# A minibinder against an Actinomycetota ABC transporter

The starting design is a 64-residue minibinder that lays strands 4 and 5, their connecting loop and a helix against an ABC transporter from Actinomycetota. These meet a largely nonpolar target surface around F68, P86, F94 and F111, while binder K23 and D24 form salt bridges with target E70 and R85. Every structure and binding outcome here comes from prediction, not measurement.

Target sequence: MGGVTTSSDSRGLVLLDSVEIAYSREGSKIADVAVQSTTLRIEAGSFTALLGPSGCGKSSVLRAIAGFVEPRSGSVFLDSAPVHRPGRDRAVVFQQYALLPWLTARGNVEFALHGSGLDGASRRARALELLNSVGLEHAADRRPDELSGGMQQRVSIARALATEPAVLLMDEPFGALDAITRSTMQELISAIWKATGVTMVFVTHDVDEALYLGQRIVLMAANPGRLVDDHDLRGVSDSDRASIRNQIIAQLGGH

Starting binder: GPTFIKQEDYPDYTLRIYAKRKKDYIAVLIKYKSGKKKQDFIILFDLEGNPLQFAMAEELSFLL

Backbone model:
Amino acid sequence: MGGVTTSSDSRGLVLLDSVEIAYSREGSKIADVAVQSTTLRIEAGSFTALLGPSGCGKSSVLRAIAGFVEPRSGSVFLDSAPVHRPGRDRAVVFQQYALLPWLTARGNVEFALHGSGLDGASRRARALELLNSVGLEHAADRRPDELSGGMQQRVSIARALATEPAVLLMDEPFGALDAITRSTMQELISAIWKATGVTMVFVTHDVDEALYLGQRIVLMAANPGRLVDDHDLRGVSDSDRASIRNQIIAQLGGH
Amino acid sequence: GPTFIKQEDYPDYTLRIYAKRKKDYIAVLIKYKSGKKKQDFIILFDLEGNPLQFAMAEELSFLL
């Protein structure tokens, strides 16, 4: 069966091509270089953990992919198109939930569905579907102040998925959660990734979180912000994973 | 950065609206009046008013 593939069937390819990120400081002649010139390819549908200490530039890399920050030099591409601005194809989940407090859980997800082309009844149905995918259909009519932190983060994830993004960017999304809730949320994210095939970029400073979630760990160091290692975890034995863990911990201790 | 456009006052919050027309987005900063129980946040919209992103203000205030 030799059908011709006429479209890109891989959605969510991210390329940072010689990207340098710097911020201007008030009253200073010298820009703060957050990330040295970096080339990084993130395959469509992959799960990459971006790991490093505070101040290493991992959030700046995420911001550049999201289109919140323009690189000082180089370019970011999504599916070969340059990224210049925020867009619905790259959704960001932050540690703080930023839910609209006057809306229910369903209302928060419905709000993100504006611009989808769906009519109101279809947006309501889709919002419930998304809440079901994060285990919260039963709480759809609760407002944020009636939800636990873990439930609020589930709503924010459902809201982020509402735009059907090519890339889901997560910036330490579980840092405010207790250990049991955090583990449950990590399992949820893994299940969503497997079910949707969305490209995941997960920014964390937690080595064990990166090892648990990522197919790949891209390790960053600070002063200056830079990529220092790149570990492919696919097909790696348990003993080799332990060795990689020890190597990463040693590298983080040296920064 | 985006240009300040206007402020709108409501009983419990203030909206500060900024536009960056060359980058095709509007930023709305929502500042709560009632104090420390609620943190300020930002919604980004496209020029047609469709939401693009939600964040606490400290995550995206560098845009403003």

Each design is compared with the parent sequence, the best so far. Swaps are always in the binder.

## Strand 5 and its surroundings

The first design swaps Y to W at position 32 and Q to Y at position 53. Predicted affinity is about the same. On strand 3, W32 settles against target P101 and W102, which tyrosine only grazed. On strand 5, Y53 trades a hydrogen bond to the target's V92 backbone for bonds to those of G87 and R90. The new contacts bring no net benefit.

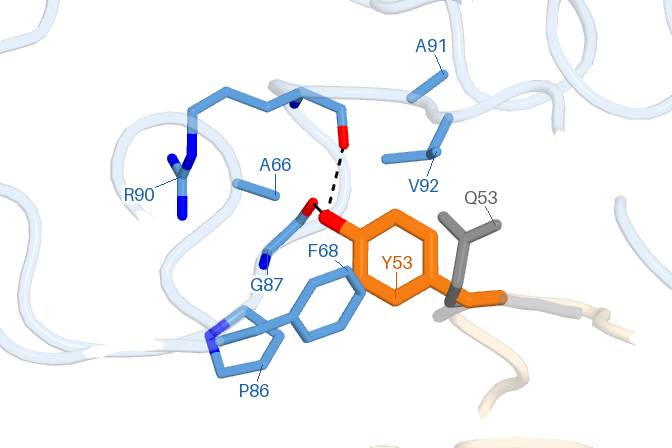
Q to Y at position 53 near target F68, G87, R90 and V92, with the old side chain gray, the new one orange and target residues blue. In every panel, a dashed line is a polar contact in that particular model; a bond that most other predictions lack is treated as absent in the text.

Swapping D to N at position 24 and M to K at position 56 leaves predicted affinity similar. The uncharged N24 still touches target R85 without a salt bridge, and K56 keeps target Q96 but loses A98. Neither lost interaction seems essential.

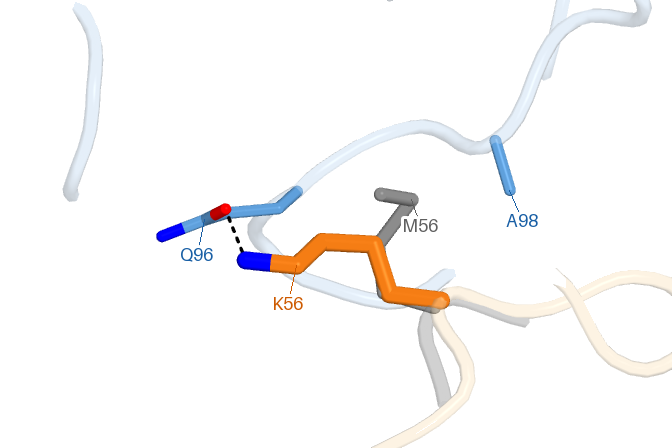
M to K at position 56, beside target Q96 and A98.

With A to Y at position 55 and L to V at position 60, predicted affinity is lower. Alanine touched only target F94, whereas Y55 also reaches F68 and V92. Meanwhile, the helix's V60 shifts from target F68 to F94, and binder Q53 loses F68 too. The large ring may be crowding its neighbors, though the shorter valine could also be responsible.

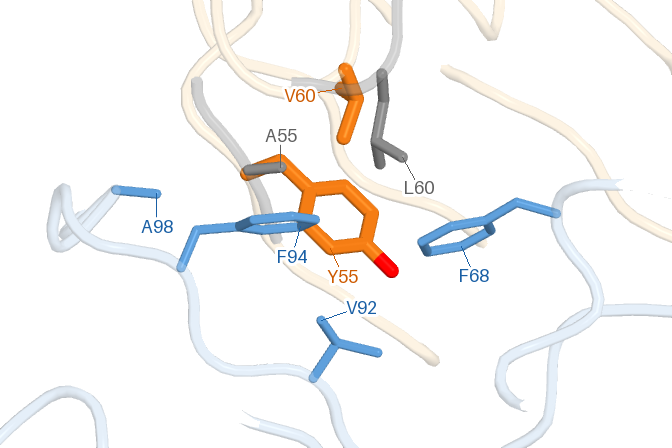
A to Y at position 55 and L to V at position 60, among target F68, V92 and F94.

Next come K to L at position 23 and A to P at position 55, and predicted affinity falls. L23 gives up the salt bridge to target E70. P55 touches target F68 and F94, but binder Q53 loses its hold on target V92. Proline lacks a backbone NH and may distort the strand.

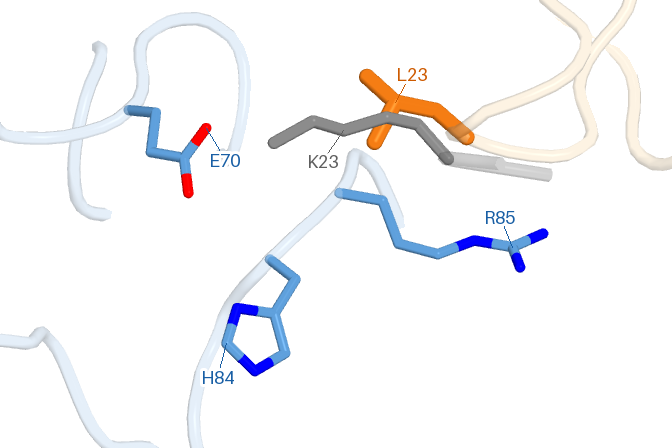
K to L at position 23, near target E70, H84 and R85.

Predicted affinity is much lower after swapping L to K at position 44 and P to V at position 51. K44 keeps target P86 but loses F68, bringing a charge to a nonpolar site. V51 retains the backbone hydrogen bond to target R88 but loses A112. Both poorer packing and a less rigid loop are plausible causes.

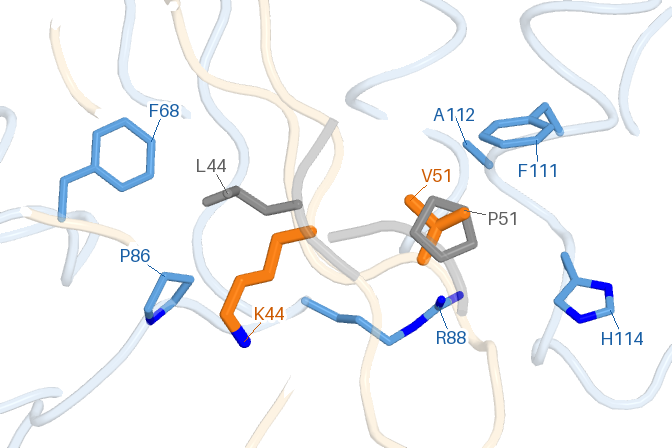
P to V at position 51 and L to K at position 44, with target F68, P86, R88, F111 and A112.

Another design combines Y to F at position 32, Q to Y at position 39 and Q to M at position 53, with little change in predicted affinity. F32 rests on target P101 and W102, while Y39 only brushes P101. M53 covers target F68 and V92 without glutamine's hydrogen bond, suggesting that the bond is dispensable.

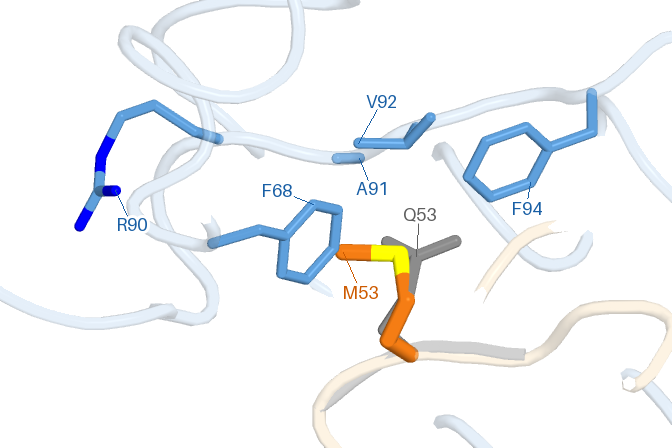
Q to M at position 53, near target F68 and V92.

Predicted affinity also holds steady with Y to H at position 32, Q to E at position 53 and F to L at position 54. H32 makes no lasting contact, and E53 lies against target F68, V92 and F94. L54 keeps target F111 and R159 and exchanges A112 for L100, so an aromatic ring appears optional here.

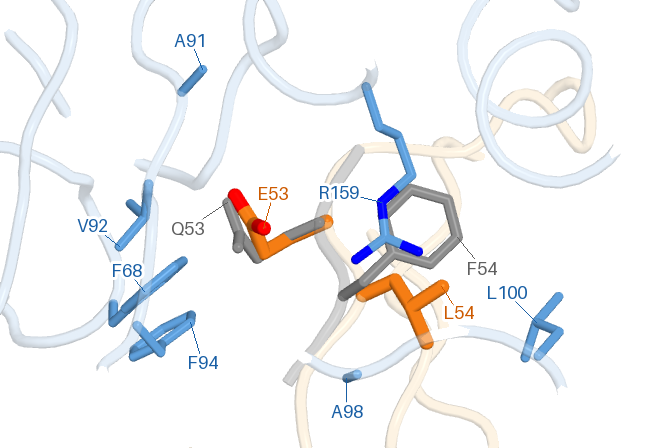
Q to E at position 53 and F to L at position 54, with target F68, V92, L100 and R159.

Swapping N to Q at position 50, Q to R at position 53 and F to L at position 54 sharply lowers predicted affinity. The binder cannot be placed reliably, so its new contacts are unknown. Since L54 was tolerated before, suspicion falls on Q50, whose predecessor touched target H114 and G115, or on R53, which might be repelled by the target's nearby arginines.

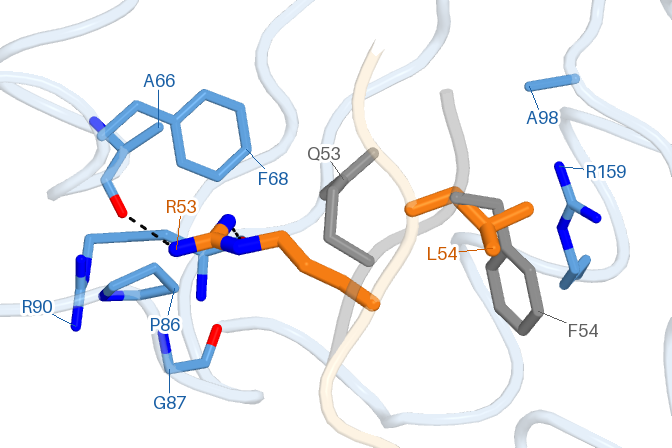
Q to R at position 53 and F to L at position 54, with target F68, R90 and R159.

With Y to L at position 32, F to N at position 54 and F to W at position 62, predicted affinity is essentially unchanged. L32 remains marginal, and N54 still meets target F111 and R159 despite being smaller and polar. In the helix, W62 preserves phenylalanine's contacts with target R63, F68 and V69.

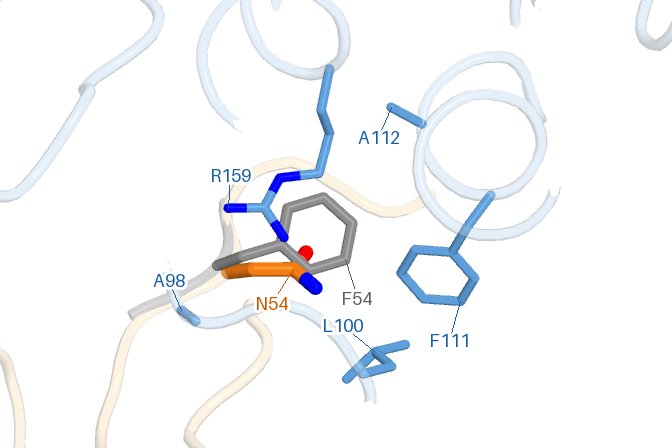
F to N at position 54, near target F111, A112 and R159.

## The helix and the outer strands

The next swaps are I to A at position 30 and E to D at position 58. Predicted affinity is higher, and this becomes the parent sequence. Neither residue at position 30 steadily touches the target. The shorter D58 forms a hydrogen bond to target Q96, which glutamate only skimmed. Binder E59 also bonds to that residue's backbone and no longer sits near the like charge of target D171. These adjustments may help, but E59 changed similarly in the first design without benefit, and neither swap is tested alone.

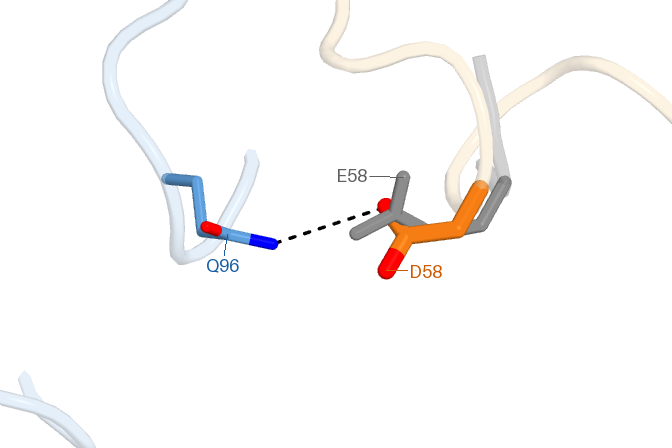
E to D at position 58, beside target Q96.

Q to E at position 7 and D to E at position 12 make little difference to predicted affinity. Neither position, on strand 1 and in a loop respectively, holds a target contact before or after.

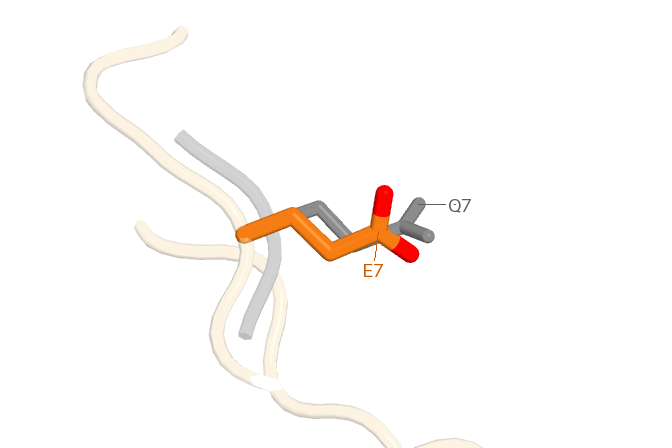
Q to E at position 7, with no target residue close enough to draw.

Predicted affinity drops with F to L at position 41 and A to E at position 55. On strand 4, L41 keeps target L100 and gains A98 but loses W102. E55 puts a charge against nonpolar target F94, and binder D58 loses its bond to target Q96. All three replacements of A55 have now accompanied a drop, suggesting a preference for alanine, although each came with another swap.

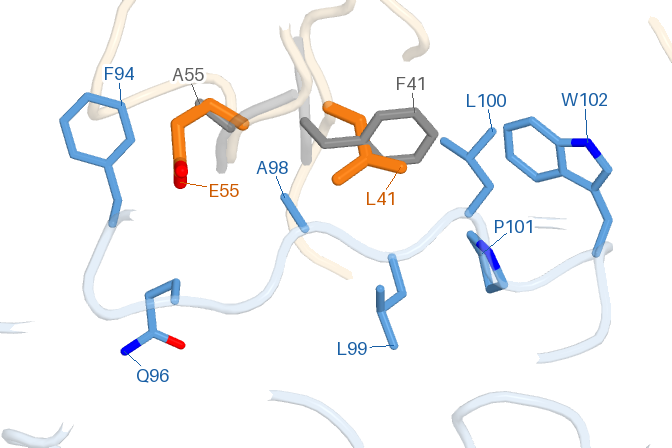
F to L at position 41 and A to E at position 55, among target F94, A98, L100 and W102.

Swapping M to G at position 56 and L to Y at position 63 leaves predicted affinity roughly level. Without a side chain, G56 scarcely reaches target Q96 and A98. Y63 keeps target F68 and adds P86, which binder Y25 loses. The gains and losses may simply balance.

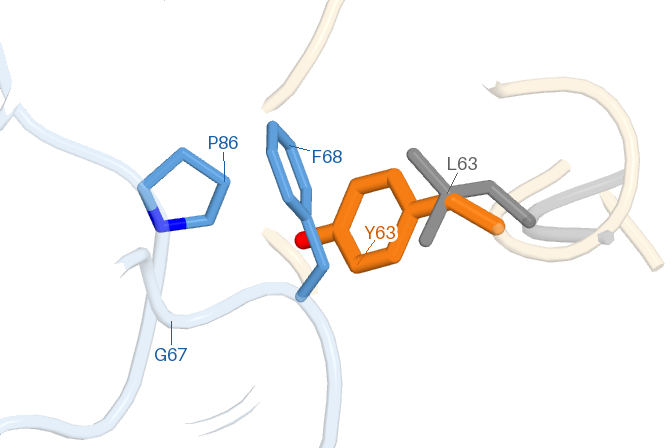
L to Y at position 63, near target F68 and P86.

## The loops and adjoining positions

For F to Y at position 45, P to E at position 51 and L to F at position 60, predicted affinity is far lower. Y45 largely slips off target F111. E51 gains a hydrogen bond to target H114 but loses A112, and F60 leaves target F68 for R63 and F94. The salt bridges of binder K23 and D24 also disappear. The swaps cannot be separated, but the new polar contact evidently does not compensate for the disruption.

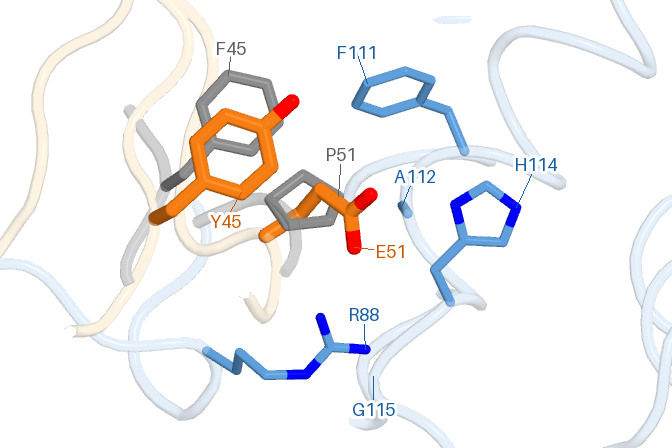
P to E at position 51 and F to Y at position 45, with target F111, A112 and H114.

Swapping D to E at position 12, K to P at position 23 and K to E at position 33 raises predicted affinity, giving a new parent sequence. E12 and E33, like their predecessors, make no steady contact. P23 rests against target R85, giving up lysine's salt bridge to E70 and hydrogen bond to the H84 backbone. Binder Y32 now lies against target P101 and W102. Proline may stiffen its loop in a way leucine could not, but the contacts do not settle the cause.

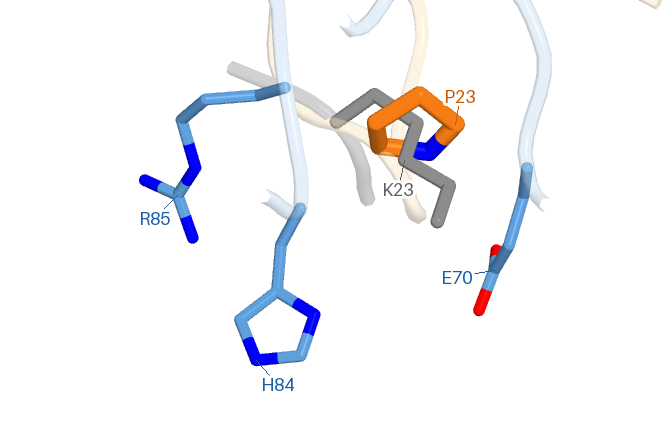
K to P at position 23, near target E70, H84 and R85.

With D to E at position 24 and E to D at position 59, predicted affinity stays about level. Both acids at position 24 only graze target R85, and both at position 59 touch target F94, so length seems to matter little.

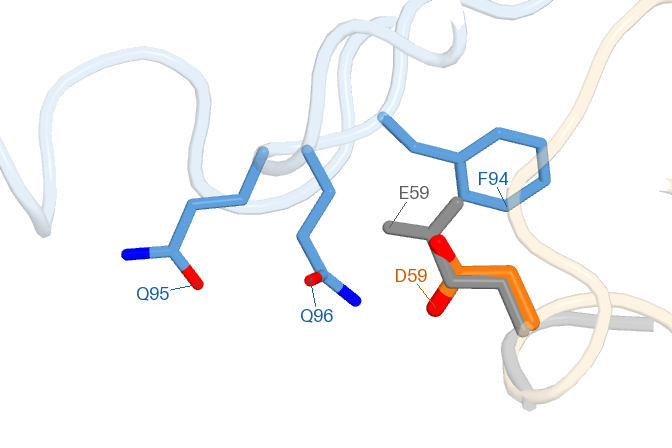
E to D at position 59, near target F94 and Q96.

## The interface as a whole

The best design carries E12, P23, A30, E33 and D58. Its predicted affinity is much higher than the start's, and its modelled interface is confident, although D58's hydrogen bond is no longer among its steady contacts.

Final binder: GPTFIKQEDYPEYTLRIYAKRKPDYIAVLAKYESGKKKQDFIILFDLEGNPLQFAMADELSFLL

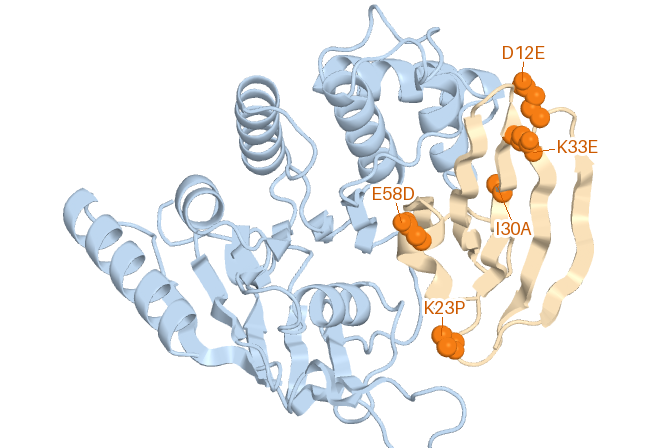
The final complex, with the target pale blue, the binder pale orange and side chains that differ from the start as orange spheres.

The predictions favor preserving a nonpolar core: binder L44 and L60 against target F68, F45 against F111, P51 against F111 and A112, a small A55 against F94, and F41 along A98 to P101. Binder F62 and L63 also cover target F68 and accept larger aromatics. Positions 32, 54 and 56 tolerate varied side chains, and position 53 accepts Q, Y, M or E.

At the edges, the predictions favor P23 and D58 together with their accompanying swaps, while the starting salt bridges appear dispensable. They argue against replacing P51, A55 or L60, putting charge at position 44, or combining Q50 with R53. Because every design changed several residues, these preferences remain inferences.